Biochemist: The target is pre-mRNA-splicing factor PRP46 from Agaricomycetes incertae sedis.

Target sequence: MRTKAQIHVLAGHTGTVADVKCQESDPQVITGSMDSTVRLWDLAAGKTMTTLTHHKKSVRALAVHPTEFSFASGSAGGNNIKKWKCPEGMFVHNFSGHDAIVNTLSVNAEGVLFSGGDNGTISLWDYKTGLPFQNMEDIPQPGSLDAEAGVFCSTFDQTGTRLITGGADKTIKIYAEQTQ

Starting binder sequence: GVEELARSLRARFRVEGLAPYLRDRNFANKLVNVMYAVVYKSGRREGLSPEEAREAVRRFMERYHRDLERFGYARYLPRERAERLAEEVLRRYS

The predicted pose of the binder on its target:
């Protein structure tokens, strides 16, 4: 019986949806949009539970914490990365200091948040406190054009000890936690 | 074009160079998910339409899985799973 066309239409954003995250608990769907909002959806009803309008620029990145009932959203400008508590979307704190358009966020169970910028800059954060503990640049492929500097996407591996990033320079980089 | 992009990124993400990571089923899933996203976003940046960029992901998945089979890594990422991961990525960009 099941067809590929059995869907709800989650309408409400007035700009392109740039990121979607799903989870088992409420809200089951979280979206970030070029309209500068984050929406938390009641999937069963097909309706928006909450619209978060705190970001001033397009929301390109979301990260759902694997065990804590929370998520982070990334945008641009001042206070461009924000943490929210599920299910209501209560604001928790900012992750301040990554002065870039944030293309990608990833968070592991240990509470490390990674942010990747459109300009190729990277920050690592303590997810609970919102304090950065490392900043660096993603080194583009030698001979790459300036337009190829950005970090497109990221994910932690299942152990949370390795991070995979994909860049505009068409490379994949694998970062590992230093054990020393 | 679609074919050029898929072929180019297949050449960039050579299976033999990623062998240690492709032997771990869970890591391989994460790794190809990132590869598919790079294919899509690179295509869009190069001027492909959303539909063309989605087709590039499908072509890349097919070619890359053939390489996985050739080098003996398909048991860590079966074809059905590679197809599901590609569809998951494509849903994010539809």
């Amino acid at each position: 019986m099941r067809t590929k066309a059995q869907i709800h239409v989650l309408a409400g954003h007035t700009g392109t949806v740039a990121d979607v995250k799903c989870q088992e608990s409420d809200p089951q769907v979280i979206t970030g949009s070029m309209d500068s909002t984050v929406r938390l959806w009641d999937l069963a009803a097909g309706k928006t539970m909450t619209t978060l309008t705190h970001h001033k620029k397009s929301v390109r990145a979301l990260a759902v914490h694997p065990t804590e009932f929370s998520f982070a959203s990334g945008s641009a400008g001042g206070n461009n990365i924000k943490k929210w508590k599920c299910p209501e979307g209560m604001f928790v704190h900012n992750f301040s200091g990554h002065d870039a358009i944030v293309n990608t966020l990833s968070v592991n169970a240990e509470g490390v948040l990674f942010s990747g910028g459109d300009n190729g800059t990277i920050s690592l954060w303590d997810y609970k406190t919102g304090l950065p503990f490392q900043n660096m640049e993603d080194i583009p492929q030698p001979g790459s054009l300036d337009a190829e500097a950005g970090v497109f996407c990221s994910t932690f591996d299942q152990t949370g000890t390795r991070l995979i990033t994909g860049g505009a320079d068409k490379t994949i980089k694998i970062y590992a936690e230093q054990t020393q | 074009g679609v074919e050029e992009l898929a072929r180019s990124l297949r050449a960039r993400f050579r299976v033999e160079g990623l062998a240690p990571y492709l032997r771990d089923r869970n890591f391989a899933n994460k790794l190809v998910n990132v590869m598919y996203a790079v294919v899509y976003k690179s295509g869009r940046r190069e001027g492909l339409s959303p539909e063309e960029a989605r087709e590039a992901v499908r072509r890349f998945m097919e070619r890359y899985h053939r390489d996985l089979e050739r080098f003996g890594y398909a048991r860590y990422l079966p074809r059905e799973r590679a197809e599901r991961l590609a569809e998951e990525v494509l849903r994010r960009y539809s």

Structural biologist: Every structure and outcome here is a computed prediction, untested by experiment.

Biochemist: What does A6E+L31I+R92Q do to the starting binder?

Structural biologist: It is predicted to be harmless but no gain, so the starting design remains the incumbent. Binder positions 6 and 92 have no stable target contact before or after. In helix 2, Ile31 lies against the target's Ile164 and Ile172 just as leucine does, one greasy side chain standing in for another.

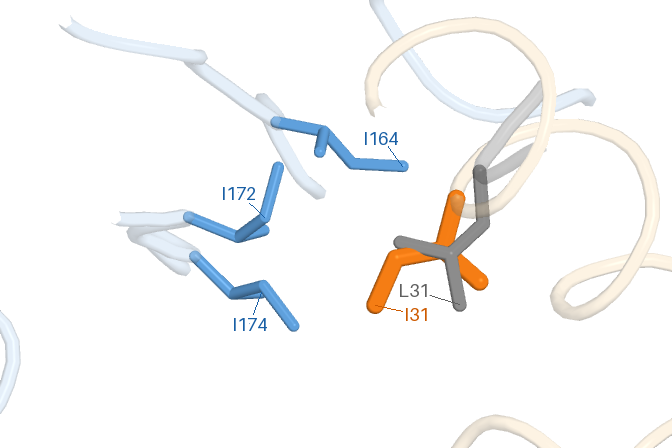
L31I beside target Ile164, Ile172 and Ile174, with the old side chain gray, the new one orange and target residues blue. Dashes in these pictures mark polar contacts in a single prediction; a bond that most other predictions lack is treated as absent in the text.

Biochemist: And E4R+A6E?

Structural biologist: That design is predicted to bind worse and is dropped. Neither original residue, in the binder's opening loop and strand, holds the target steadily, and the variant cannot be placed reliably. The contacts offer no explanation.

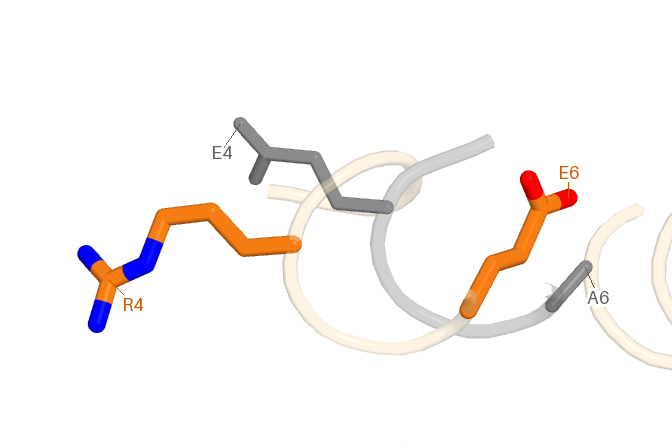
E4R+A6E, with no target residue near enough to draw.

Biochemist: How about L9A+F27L?

Structural biologist: Predicted affinity falls, and the incumbent stays. The binder's Leu9 rests on target Lys170, while Phe27 in helix 2 covers target Asp157, Arg162, Ile164 and Ile174. Shrinking both may remove too much nonpolar surface, but the resulting pose is uncertain and neither replacement can be singled out.

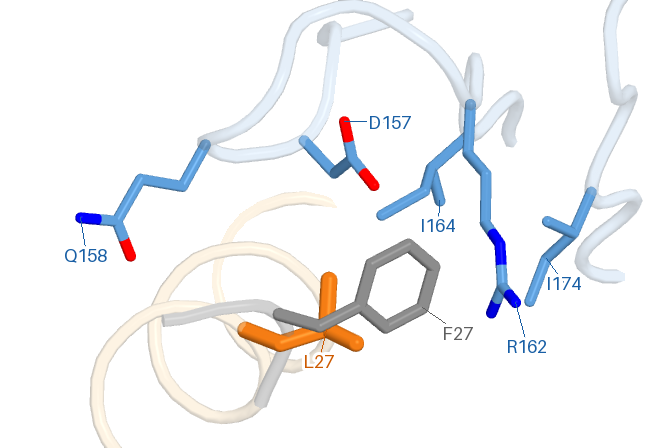
F27L near target Asp157, Arg162, Ile164 and Ile174.

Biochemist: What happens with K30E+S42Q+R63E?

Structural biologist: It is computed to be unfavorable and is set aside. In the incumbent, Lys30 touches target Thr155, Ser42 touches target Lys170, and Arg63 has no regular partner. No dependable binding mode emerges afterward. Glu30 might be repelled by the target's nearby Asp157, though that is only an inference.

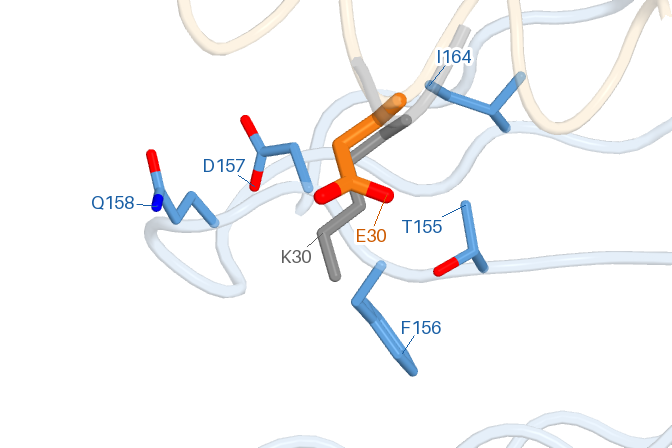
K30E with target Thr155, Asp157 and Ile164.

Biochemist: Where does R7E+N26E leave things?

Structural biologist: It is predicted to stabilize the complex and becomes the incumbent. Binder position 7 stays clear of the target, and Glu26 in helix 2 meets target Gln158 as asparagine does. The binder grows more negative, but the contacts don't account for the gain.

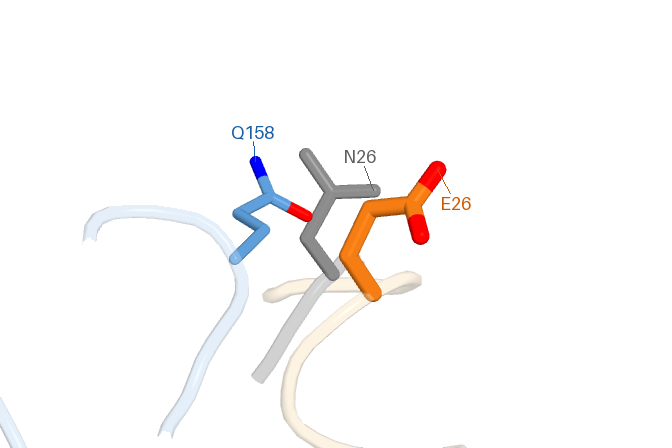
N26E next to target Gln158.

Biochemist: On that background, what about F27I+V34L?

Structural biologist: Predicted affinity falls sharply, so neither is kept. Both sit in helix 2, where Phe27 spans the target's Asp157, Arg162, Ile164 and Ile174, and Val34 nestles against its Ile164 and Ile172. The variant has no trustworthy placement. Both replacements remain hydrophobic, which suggests that shape matters on this patch.

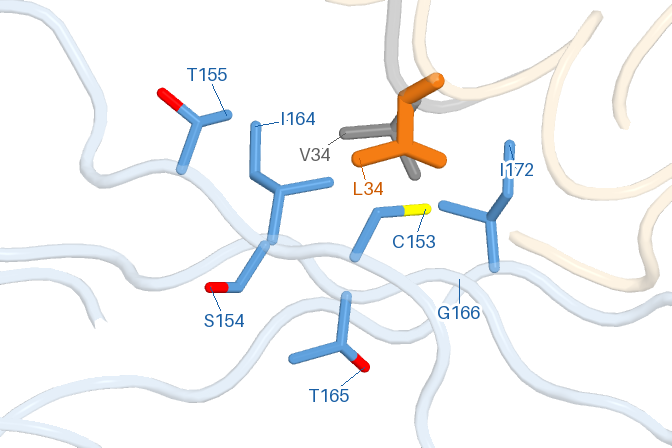
V34L among target Cys153, Ile164, Thr165 and Ile172.

Biochemist: How does E4R+A11I+F13D fare?

Structural biologist: This design is predicted to bind better and takes over, in a shifted pose. The binder's Arg4 and Ile11, previously unengaged positions, form backbone-to-backbone hydrogen bonds with target Ala176 and Lys170, respectively. Arg4 also touches target Gln178, and Ile11 leans on Lys170 and Ile172. Asp13 gives up phenylalanine's contacts with target residues 170 to 172. I infer that the binder's first strand now pairs along a target strand, as in a beta sheet, though no single replacement can take the credit.

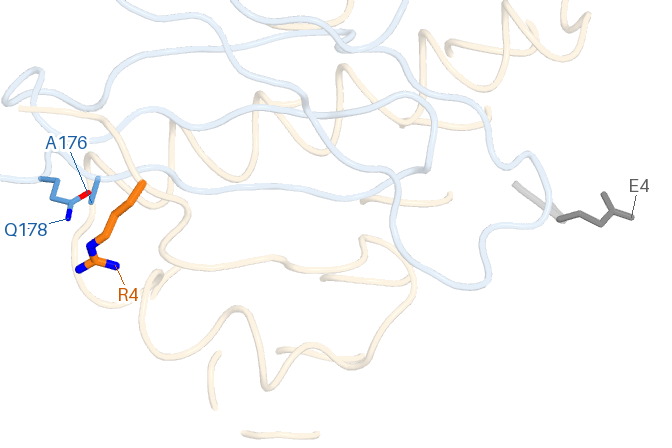
E4R by target Ala176 and Gln178, with the old binder laid onto the new pose.

Biochemist: What comes of A6W+L31I?

Structural biologist: Predicted affinity is essentially unchanged, and the incumbent stands. Ala6 has a backbone bond to target Ile174; Trp6 instead bonds to target Gln134 and spreads over Val112, Leu124, Phe156, Tyr175 and their neighbors. Ile31 keeps leucine's contact with target Ile164. The binder's Val2 and Arg4 lose their backbone bonds, perhaps cancelling what the large ring adds.

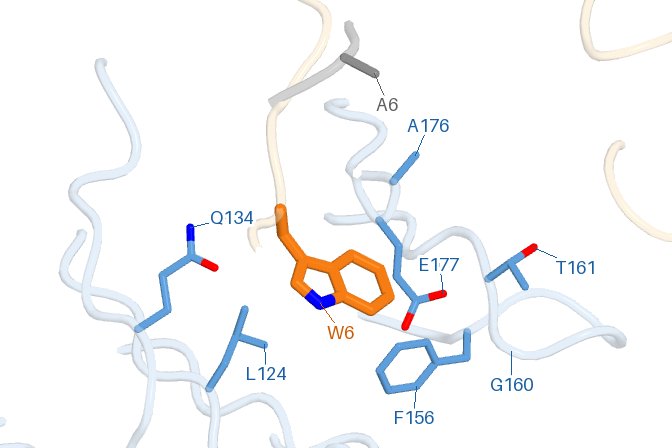
A6W near target Leu124, Gln134 and Phe156, with the old binder laid onto the new pose.

Biochemist: And M35R+R92D?

Structural biologist: The pair is predicted to destabilize the complex and is discarded. The binder adopts a different pose. Met35 in helix 2 lies on target Ile172, whereas Arg35 forms a salt bridge with target Glu148 but approaches the like-charged Lys170. In helix 4, Arg92 only grazes target Val17 and Val20, while Asp92 engages target Ser58 and Arg60. The new polar contacts apparently don't repay leaving the earlier arrangement.

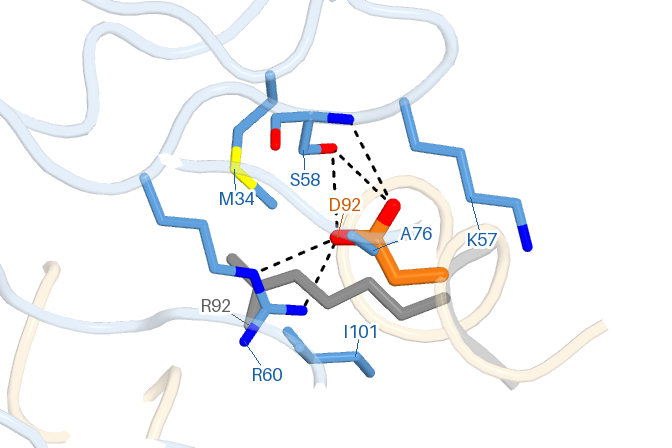
R92D near target Ser58, Arg60 and Ala76, with the old binder laid onto the new pose.

Biochemist: What is the effect of E7Q+R10K?

Structural biologist: It is computed to be neutral, leaving the incumbent in place. On the binder's strand, Gln7 retains glutamate's backbone bond with target Ile174, and Lys10 touches target Gln141 as arginine does. A main-chain bond needs no particular side-chain charge, which may explain the tolerance.

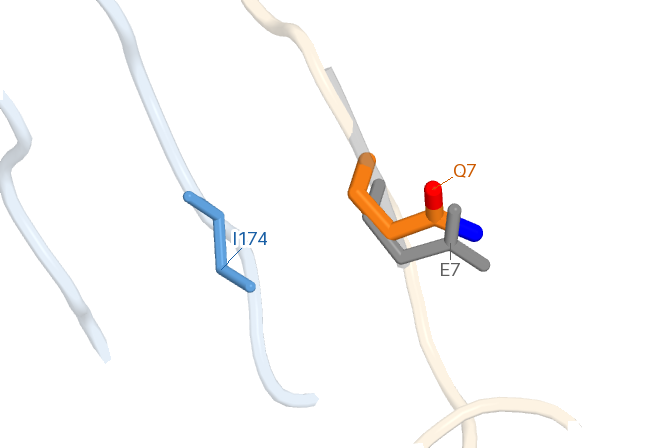
E7Q alongside target Ile174.

Biochemist: How does I11Y+V34H turn out?

Structural biologist: It is predicted to be very harmful and is rejected. The incumbent's Ile11 fits against target Lys170 and Ile172, and its Val34 against target Ile164. With the replacements, the binder finds no convincing position. Larger, more polar rings plausibly crowd these spots, although either could be responsible.

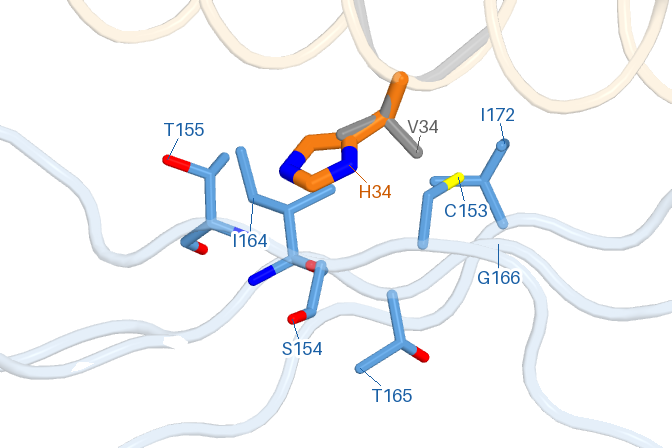
V34H near target Cys153, Ile164 and Ile172, with the variant laid onto the earlier design's pose.

Biochemist: What about S8I+A37G?

Structural biologist: Predicted affinity rises, making this the incumbent, and the pose shifts. Ser8 touches target Lys173; Ile8 instead bonds backbone to backbone with target Ile174 and rests against Ile174 and Ala176. Isoleucine favors strands and suits those nonpolar neighbors, a plausible contribution. Meanwhile, Gly37 loosens alanine's contact with target Cys153, the binder's Arg4 moves its backbone bond to target Gln178, and its Leu5 reaches target Leu124.

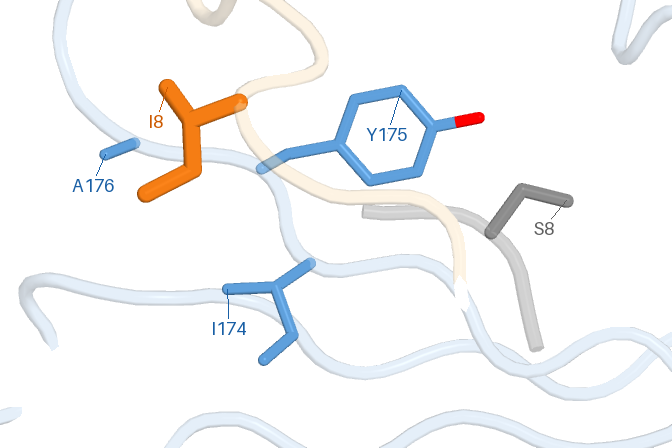
S8I beside target Ile174, Tyr175 and Ala176, with the old binder laid onto the new pose.

Biochemist: What does E7I+R92L do?

Structural biologist: That design is predicted to bind much worse and is not retained. In the incumbent, Glu7 lies against target Lys173 and Tyr175, while Arg92 now has a salt bridge to target Asp19 and a backbone bond to Val20. Neither replacement keeps a lasting contact, the pose moves, and the binder's Arg4 releases target Gln178. Both ends of the binder seem to loosen.

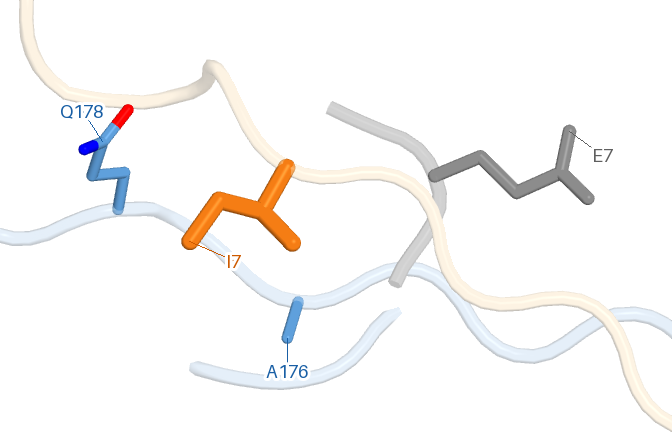
E7I with target Ala176 and Gln178, with the old binder laid onto the new pose.

Biochemist: And K30L+R92H?

Structural biologist: It is computed to be strongly unfavorable, so the incumbent holds. Leu30 preserves lysine's contacts with target Thr155 and Asp157, but without a positive charge beside the aspartate. His92 merely brushes target Val20, and the Asp19 salt bridge disappears. Losing that bridge may be costly, which fits glutamine being tolerated earlier, when Arg92 has no partner. Lys30 could matter too.

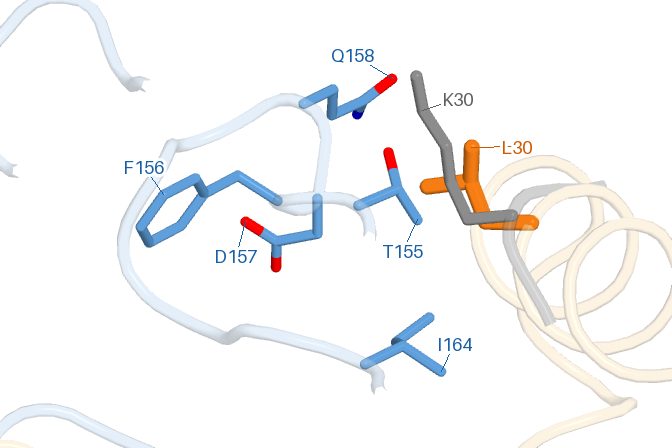
K30L by target Thr155, Asp157 and Ile164.

Biochemist: How does R10M+L31K compare?

Structural biologist: It is predicted to destabilize the complex severely and goes no further. The binder's Arg10 lies along target Thr171 and Lys173, despite the latter's matching charge, and Leu31 contacts target Ile164. The variant's placement is unresolved. Burying lysine on a hydrophobic patch is a likely cost, given that isoleucine is tolerated at 31, but Met10 may contribute.

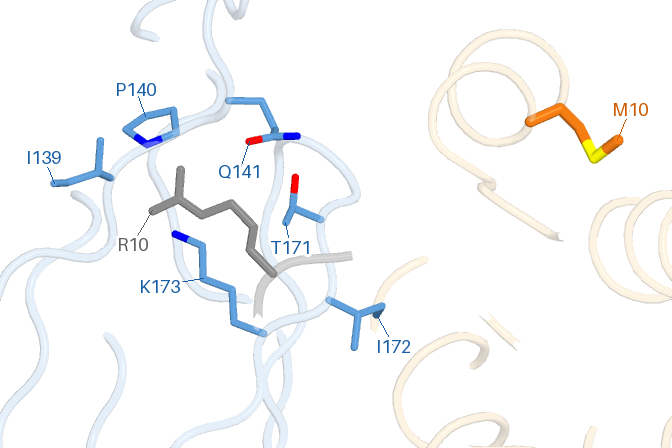
R10M near target Gln141, Thr171 and Lys173, with the variant laid onto the earlier design's pose.

Biochemist: What of R10Y+E26S?

Structural biologist: Predicted affinity falls steeply, and the incumbent is unchanged. The replacements alter Arg10, beside target Thr171 and Lys173, and Glu26, beside target Gln158, leaving no credible pose. Binder position 10 may prefer a positive charge, since lysine passes earlier, but methionine and tyrosine each arrive with another replacement.

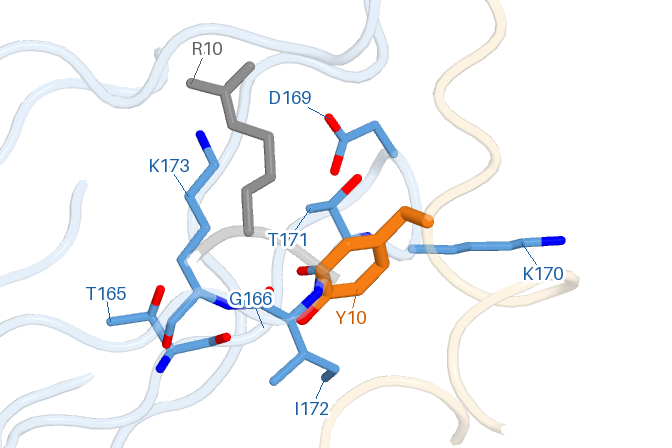
R10Y near target Lys170, Thr171 and Lys173, with the variant laid onto the earlier design's pose.

Biochemist: What happens with R14S+E26D?

Structural biologist: This is predicted to be harmful and is left behind. The binder's loop residue Arg14 hydrogen-bonds to the backbone of target Lys170, a link the shorter serine lacks. Asp26 still touches target Gln158. The pose shifts, and the binder's Arg4 trades target Gln134 and Gln178 for Ala176, so the cost may lie in the strand's altered seating.

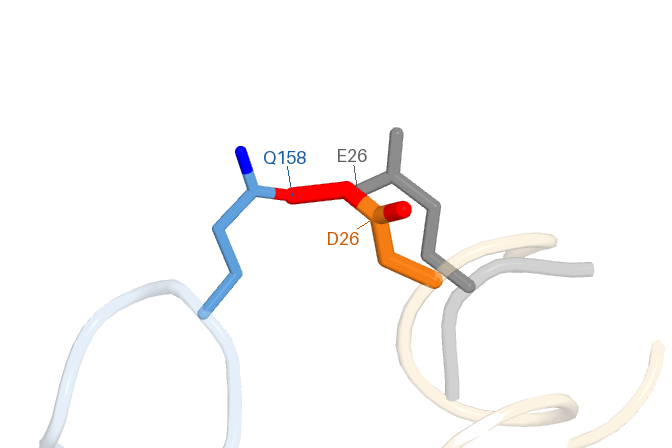
E26D adjacent to target Gln158.

Biochemist: And F27L+K41M?

Structural biologist: It is predicted to bind better and replaces the incumbent. Leu27 only skims target Arg162, Ile164 and Ile174, which phenylalanine covers more fully. Met41 loses lysine's hydrogen bonds to the backbone of target Asn103 and Phe152 but stays against both, offering an uncharged chain to the aromatic ring. The binder's Val34 gains target Ile172, and its Arg45 bonds to target Asp118. Helix 2 may settle more comfortably. F27L also appears in an earlier losing design, so its effect may depend on context.

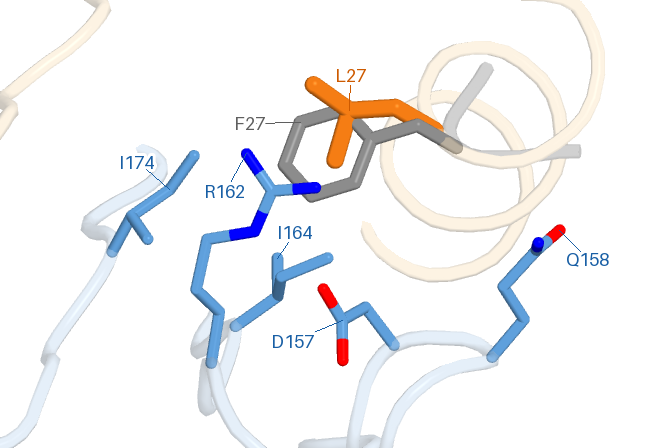
F27L with target Asp157, Arg162, Ile164 and Ile174.

Biochemist: Which design is best overall?

Structural biologist: That one, carrying E4R+R7E+S8I+A11I+F13D+N26E+F27L+A37G+K41M. It is predicted to bind far better than the start, with a confidently modelled interface.

Final binder sequence: GVERLAEILRIRDRVEGLAPYLRDRELANKLVNVMYGVVYMSGRREGLSPEEAREAVRRFMERYHRDLERFGYARYLPRERAERLAEEVLRRYS

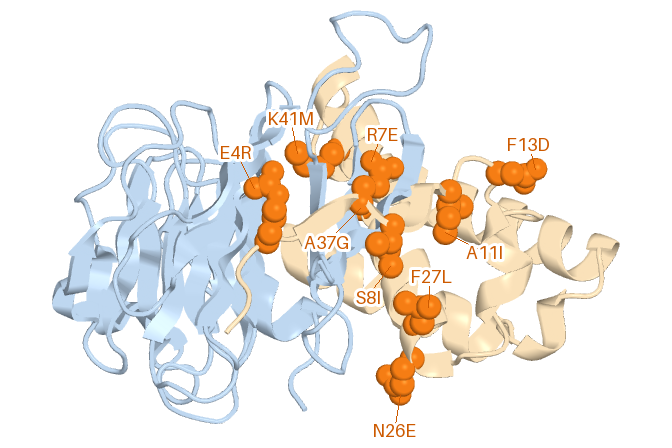
The whole final complex, with the target pale blue, the binder pale orange and side chains that differ from the start as orange spheres.

Biochemist: So what does this target want from a binder?

Structural biologist: The predictions favor a strand paired with target residues 172 to 178 through the backbone of binder positions 4, 6, 8, 9 and 11. The better designs have isoleucine at 8 and 11, with Leu5 against target Leu124, Leu163 and Tyr175.

They also favor aliphatic side chains on helix 2: leucine or isoleucine at 31, Val34, Met35 and Val38 over the target's Ile164, Gly166 and Ile172, and Met41 against its Phe152. Around that core, the binder's Arg45 pairs with target Asp118 and Arg92 with target Asp19, while Lys30 sits by target Asp157 and Glu26 by target Gln158.

They disfavor designs with positive charge at 31 or 35, larger residues at 34, tyrosine at 11, or uncharged residues at 10, and those that remove Arg14 or Arg92 once engaged. Because the replacements come in groups, these preferences remain inferences.